# Fitting a helical minibinder to phosphoribosyl-ATP pyrophosphatase

How does a small protein grip a surface that mixes charged side chains with shallow greasy patches? Charges pay to shed water, and small nonpolar residues offer little to hold. This site on phosphoribosyl-ATP pyrophosphatase from Pseudomonadota posed both problems, with glutamates, an arginine, alanines and a leucine on a largely helical face.

The target: MSSNTIDFLNTLEGVIRERATQPANDSYTAKLLAAGTRRIAQKVGEEGVEVALAATAGERAELLEETADLLYHLLVLLADSGVRLSDAVAILEARHGR

The starting binder, 80 residues long: DSSSELSDEDREERRRDEARFILRLGAHLIKRTIKVARKYIKRNGGDKRRNRAVLRVARALIAFIARTAVRRAREILAQQ

Predicted structure:
């Protein structure tokens, strides 16, 4: 049914990893990964600022768009760093299950 | 001797480069925070309560970014 499931994050992570093997000009993702950790980290910081201020401003549509951008750039950063989203989720689960 | 000195010098230069990057990133994010806050205040100029909240959050972000960037840069420069 719905295509808005959280499971899509796993699919997106797979797409990002696939694009990491492509020439930089083939996609925005490939270009970003070729640019490296500093550029990706800057994008994550920028999207975090955008999310916080969009929410505070009551701009719901922009909040959703910036949240999507933040999630995407976080996945790129994790891929660049050699770790997976599930690694971070495991930390959250461990905190909850205490 | 001179080979060892060059290696140590390269290691220290990498730490300085990292510290410089952290400070530049902090400055960039502060500028972005100001720009984005101004955008929403202009867009929503009639809602004083919301504009005050945007300014308060922007101020808090700026302070946090500045403190964190300086602290992290100092930590990097203190590494052996």
């Amino acid at each position: 049914m719905s295509s808005n499931t959280i499971d899509f994050l796993n699919t997106l992570e797979g797409v990002i990893r696939e694009r990491a093997t492509q020439p930089a000009n083939d996609s925005y993702t490939a270009k970003l990964l070729a640019a490296g950790t500093r550029r990706i980290a800057q994008k994550v910081g920028e999207e975090g600022v955008e999310v916080a201020l969009a929410a505070t401003a009551g701009e719901r549509a922009e909040l959703l768009e910036e949240t999507a951008d933040l999630l995407y750039h976080l996945l790129v950063l994790l891929a660049d760093s050699g770790v997976r989203l599930s690694d971070a989720v495991a930390i959250l689960e461990a905190r909850h299950g205490r | 001797d001179s080979s060892s000195e060059l290696s140590d010098e390269d290691r220290e230069e990498r730490r300085r480069d990292e510290a410089r990057f952290i400070l530049r990133l902090g400055a960039h994010l502060i500028k972005r925070t100001i720009k984005v806050a101004r955008k929403y205040i202009k867009r929503n100029g009639g809602d004083k309560r919301r504009n005050r909240a945007v300014l308060r959050v922007a101020r808090a972000l700026i302070a946090f970014i500045a403190r964190t960037a300086v602290r992290r840069a100092r930590e990097i420069l203190a590494q052996q």

All structures and binding outcomes here were predicted, not measured.

The binder's first helix ran along the site from the target's Arg38 to Glu62, while its second lay against the target's Leu53, Thr56 and Ala57. Each round mutated the baseline, meaning the best design so far, and was judged against it.

## Round 1: E18R + V36I

With E18R + V36I, predicted affinity fell. The binder's Glu18 had grazed the target's Arg38, and Val36 had rested on the target's Glu50 and Leu53. Charge repulsion or crowding could have been responsible, but the variant had no reliable pose to inspect.

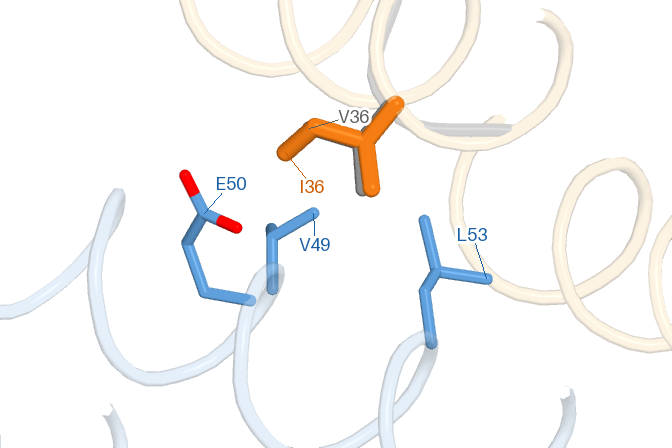
V36I near the target's Val49, Glu50 and Leu53, with the old side chain gray, the new one orange and target residues blue. Dashes in these pictures mark polar contacts in a single prediction; a bond that most other predictions lack is treated as absent in the text.

## Round 2: T33M + R43Q

T33M + R43Q ranked lower than the baseline. Methionine lengthened a side chain at the edge of the target's Val49 and Leu53, while glutamine removed the charge that had paired with the target's Glu62. The placement became uncertain, leaving either mutation suspect.

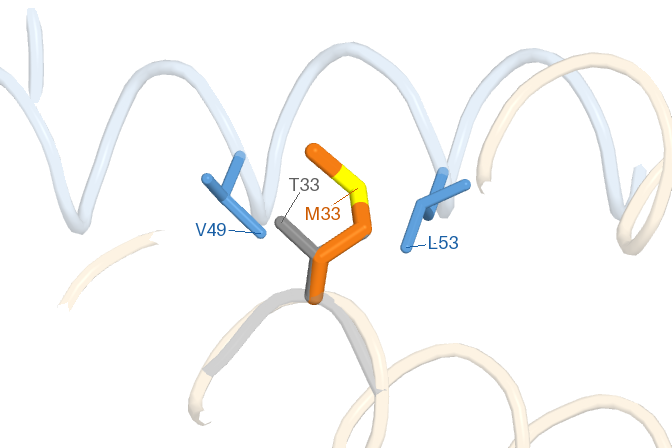
T33M beside the target's Val49 and Leu53.

## Round 3: H28K + A37V

The predicted effect of H28K + A37V was strongly negative. The binder's His28 had lain against the target's Gln42 and Glu46, hydrogen-bonding to both, whereas Ala37 had only brushed the target's Leu53. Flexible lysine might have been a poor substitute for the ring, though no trustworthy pose emerged and valine could also have interfered.

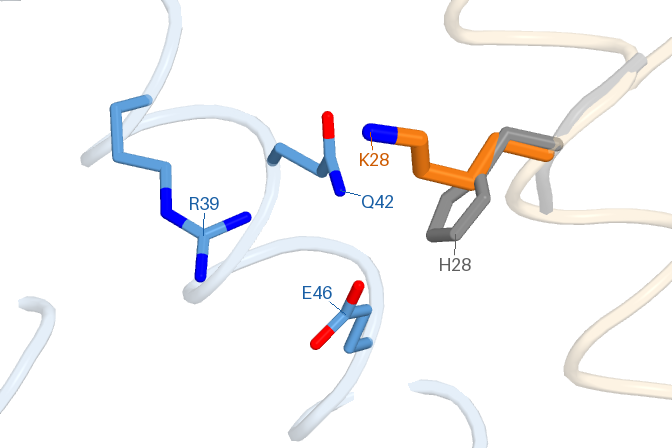
H28K, laid onto the earlier design's pose, with the target's Arg39, Gln42 and Glu46.

## Round 4: E18W + V54Y

E18W + V54Y scored below the baseline. Both added aromatic bulk, one near the target's Arg38 and the other where the second helix's Val54 had fitted against the target's Thr56 and Ala57. Crowding was plausible, but the complex was too uncertain to show it.

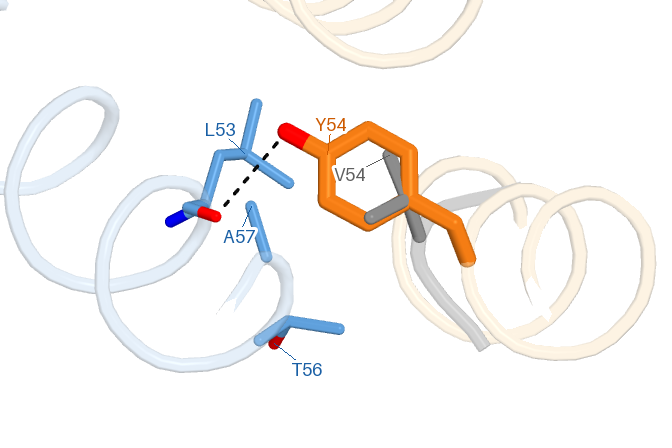
V54Y with the target's Leu53, Thr56 and Ala57.

## Round 5: L25M + R50V

L25M + R50V left predicted affinity about level, and the baseline stayed. Methionine kept leucine's contact with the target's Gln42 and also reached Ala41. Valine still touched the target's Ala57, but lost arginine's hydrogen bond to that backbone and its contact with Gly58. A gain might have offset a loss.

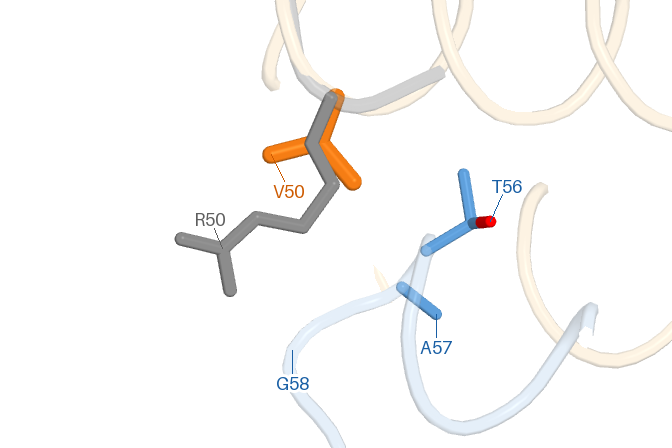
R50V beside the target's Thr56, Ala57 and Gly58.

## Round 6: A37L + V57K

A37L + V57K ranked about the same and was not kept. The binder's Leu37 merely skimmed the target's Leu53, as alanine had. Lys57 retained valine's contacts with the target's Leu53 and Thr56, presumably through its hydrocarbon stem. Elsewhere, the binder's Arg50 stopped packing against the target's Ala57.

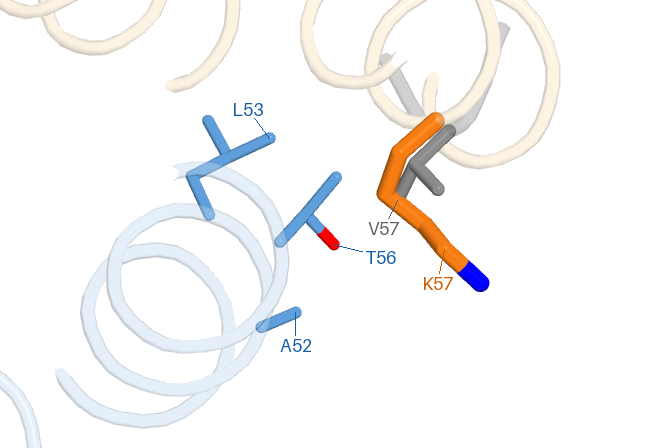
V57K with the target's Ala52, Leu53 and Thr56.

## Round 7: L61Y

L61Y made the modelled interaction weaker. On the second helix, Leu61 had leaned on the target's Leu53, but tyrosine met Val49 instead. This lone mutation suggested that a flexible aliphatic side chain suited the spot better than a rigid ring with a hydroxyl.

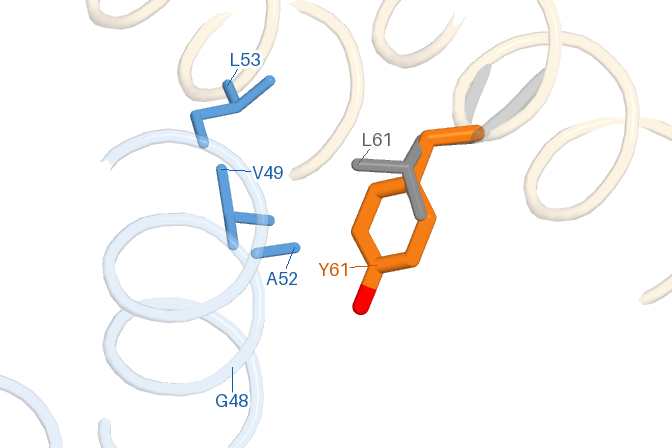
L61Y near the target's Gly48, Val49, Ala52 and Leu53.

## Round 8: K39E + R50I

K39E + R50I scored level with the baseline, which remained. Reversing the charge broke Lys39's salt bridges to the target's Glu50 and Glu62, and the binder's Tyr40 also let go of Glu62. Ile50 touched the target's Ala57 without arginine's hydrogen bond. The contacts did not explain why these losses were tolerated.

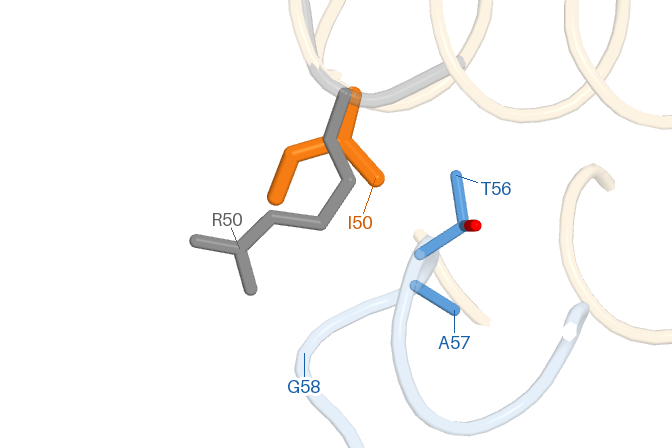
R50I against the target's Thr56, Ala57 and Gly58.

## Round 9: R32K + A58R

Predicted affinity rose with R32K + A58R, which became the baseline. The binder's Arg32 had bridged the target's Glu46 and Glu50, whereas lysine concentrated on Glu50, both packing against it and pairing with its charge. Position 58 stayed marginal to the target's Leu53. Added positive charge might have suited this acidic face, but neither mutation could be credited alone.

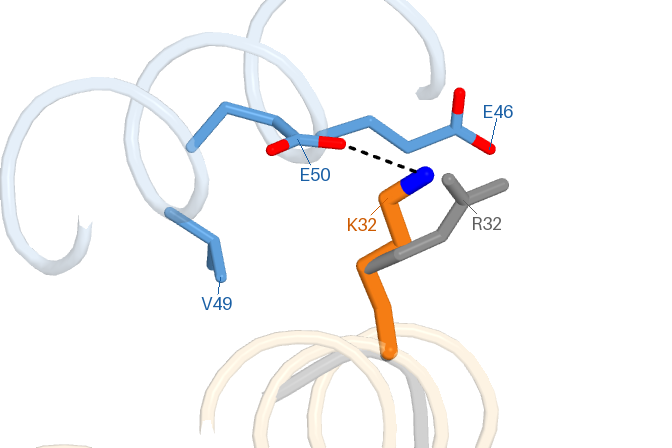
R32K with the target's Glu46, Val49 and Glu50.

## Round 10: F21W + R43K

F21W + R43K ranked higher, and both were carried forward. Tryptophan replaced phenylalanine against the target's Arg38, offering a broader ring to the cation. Lys43 kept arginine's salt bridge to the target's Glu62 and added packing and a salt bridge with Glu59. Either could have helped, even as the binder's Leu61 loosened from the target's Leu53.

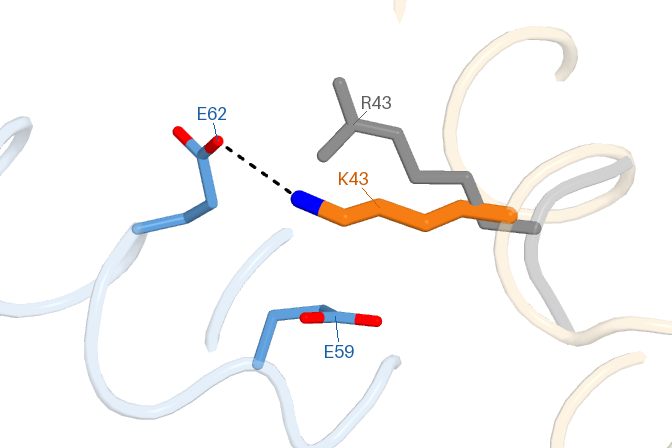
R43K beside the target's Glu59 and Glu62.

## Round 11: R50F + L61F

R50F + L61F scored far below the baseline. The binder's Arg50 had pressed on the target's Ala57, which phenylalanine only grazed. Phe61 settled on the target's Val49 and Ala52, where leucine had lightly touched Ala52 and Leu53. As with Tyr61, a ring reaching Val49 brought no evident benefit, although the two mutations were not separated.

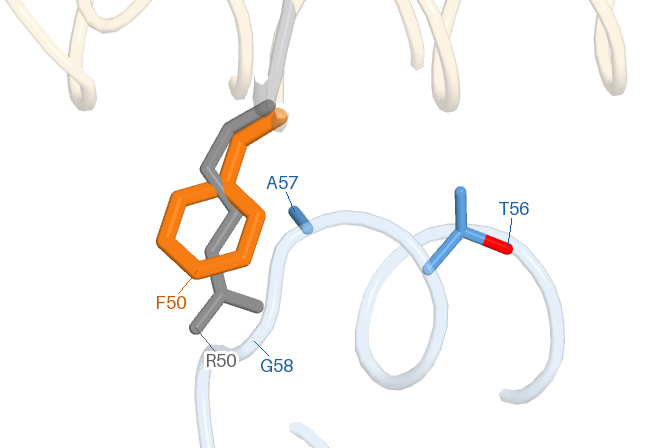
R50F near the target's Thr56, Ala57 and Gly58.

## Round 12: N44L

The predicted effect of N44L was positive, and it joined the baseline. Asparagine, late in the first helix, had hovered near the target's Ala57 and Glu59, while leucine sat directly on Ala57. Covering that methyl group with a nonpolar side chain was the likely advantage, and here the gain belonged to one mutation.

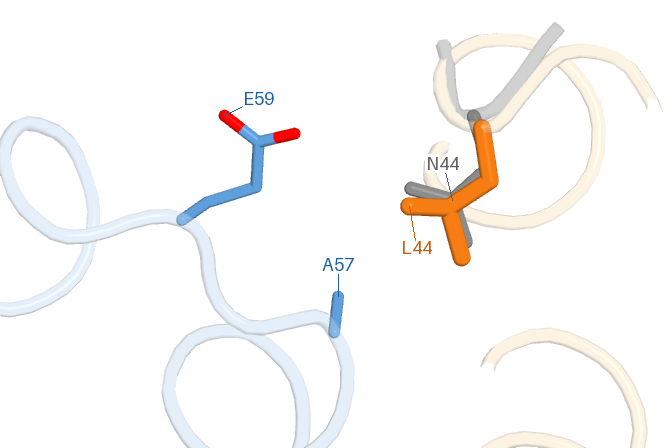
N44L with the target's Ala57 and Glu59.

## Round 13: E18N + V54I

With E18N + V54I the modelled interaction was essentially unchanged, so neither was adopted. The binder's Asn18 hydrogen-bonded to the target's Arg38, which glutamate had only brushed, and Ile54 matched valine's contacts with the target's Thr56 and Ala57. An exposed hydrogen bond competes with water, which might explain the lack of gain.

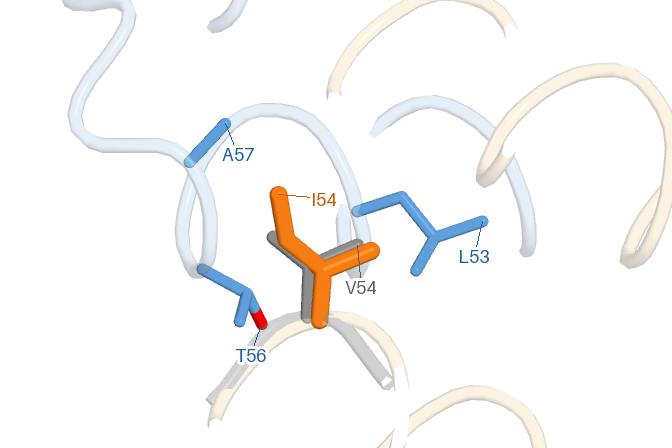
V54I beside the target's Leu53, Thr56 and Ala57.

## Round 14: K39H + L44E

Predicted affinity fell sharply with K39H + L44E. Histidine gave up lysine's salt bridge to the target's Glu50 and only skimmed Glu62, while glutamate abandoned leucine's hold on the target's Ala57. New contacts from the binder's Tyr40 and Arg50 did not compensate. Since Lys39 had been dispensable in round 8, the acid at position 44 seemed the likelier cause.

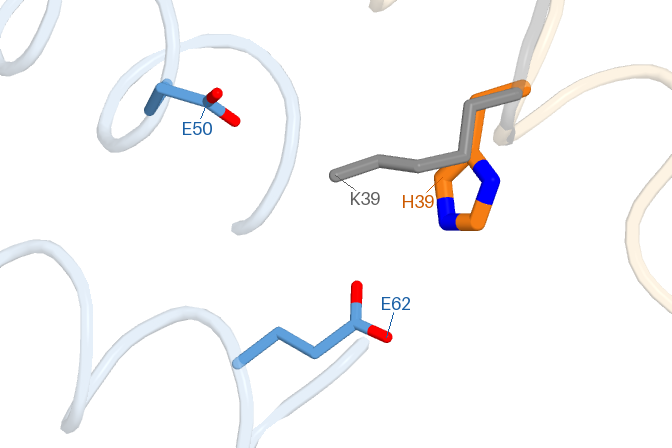
K39H with the target's Glu50 and Glu62.

## Round 15: K43E + R50F

K43E + R50F ranked far lower. An acid replaced the lysine that had engaged the target's Glu59 and Glu62, inviting repulsion, and phenylalanine could not donate arginine's hydrogen bond to the target's Ala57 backbone. Without a dependable pose, both explanations remained inferences.

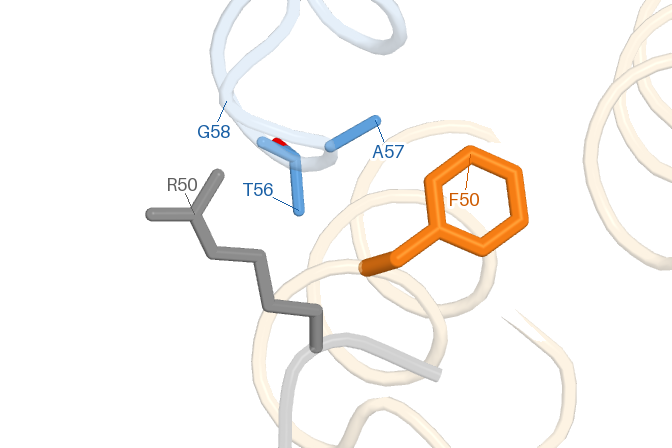
R50F, laid onto the earlier design's pose, with the target's Thr56, Ala57 and Gly58.

## Round 16: S4A

The predicted effect of S4A was neutral, and serine stayed. Near the binder's N-terminus, neither side chain made lasting contact with the target.

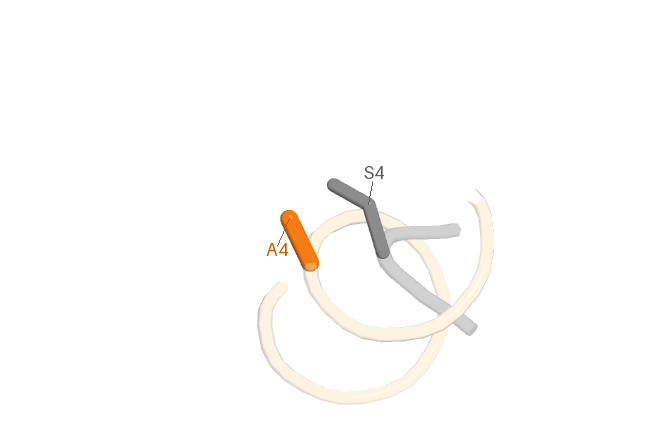
S4A, with no target residue close enough to be drawn.

## Round 17: T33Y + V36Y

T33Y + V36Y made the modelled interaction much weaker. The binder's Thr33 had bordered the target's Val49 and Leu53, and Val36 had nestled against Glu50 and Leu53. Two tyrosines a helical turn apart probably overfilled this space, although the pose was unreliable.

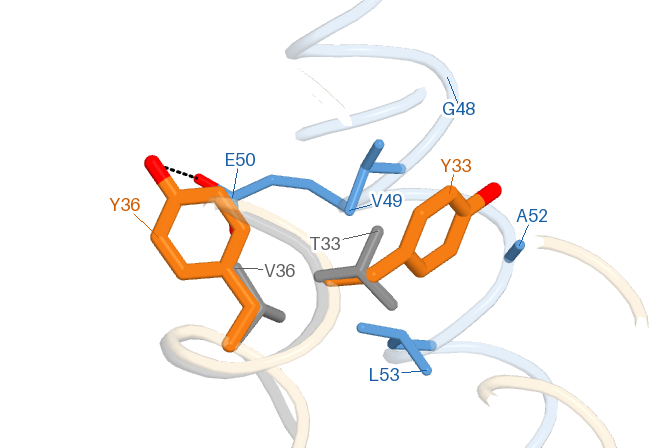
T33Y + V36Y near the target's Val49, Glu50, Ala52 and Leu53.

## Round 18: R50I

R50I scored far below the baseline. Isoleucine touched the target's Ala57 but could not reproduce arginine's hydrogen bond to its backbone. Yet isoleucine and valine had been tolerated here in rounds 8 and 5. Their partner mutations might have masked a cost, or arginine might have mattered more in the later baseline.

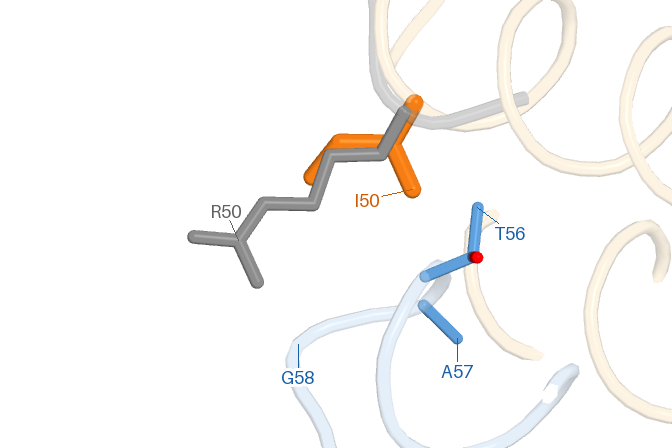
R50I with the target's Thr56, Ala57 and Gly58.

## What the predictions favored

The best design came from round 12 and carried F21W + R32K + R43K + N44L + A58R. It ranked far higher than the start, with a confidently predicted interface.

Its sequence: DSSSELSDEDREERRRDEARWILRLGAHLIKKTIKVARKYIKKLGGDKRRNRAVLRVRRALIAFIARTAVRRAREILAQQ

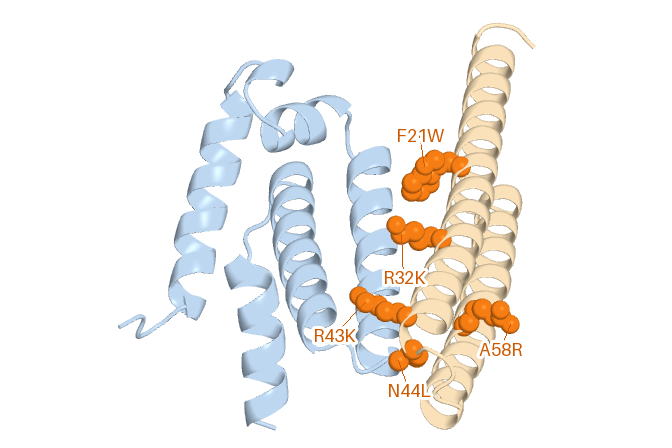
The final complex, with the target pale blue, the binder pale orange and the side chains changed from the start as orange spheres.

The predictions favored matching each stretch of the site. At one end, the target's Arg38 took a salt bridge from the binder's Asp17 and an aromatic face from Trp21. The binder's Leu25, His28 and Leu29 covered the target's Gln42, Gly45 and Glu46, with histidine supplying a hydrogen bond. Farther along, the binder's Lys32 and Lys39 paired with the target's Glu50, and Lys43 with Glu62, though position 39 appeared more forgiving.

The target's patch from Leu53 to Ala57 suited nonpolar cover from the binder's Val36, Tyr40, Leu44, Val54, Val57 and Leu61. Leucine at 44 was the only gain isolated to one mutation. In this final setting, the predictions also preferred the binder's Arg50, which hydrogen-bonded to the target's Ala57 backbone.

They disfavored tyrosine at binder position 61 and, in the later baseline, isoleucine at 50. Paired mutations argued more tentatively against replacing His28, placing acids at 43 or 44, or adding aromatic bulk at 33, 36, 50 or 54.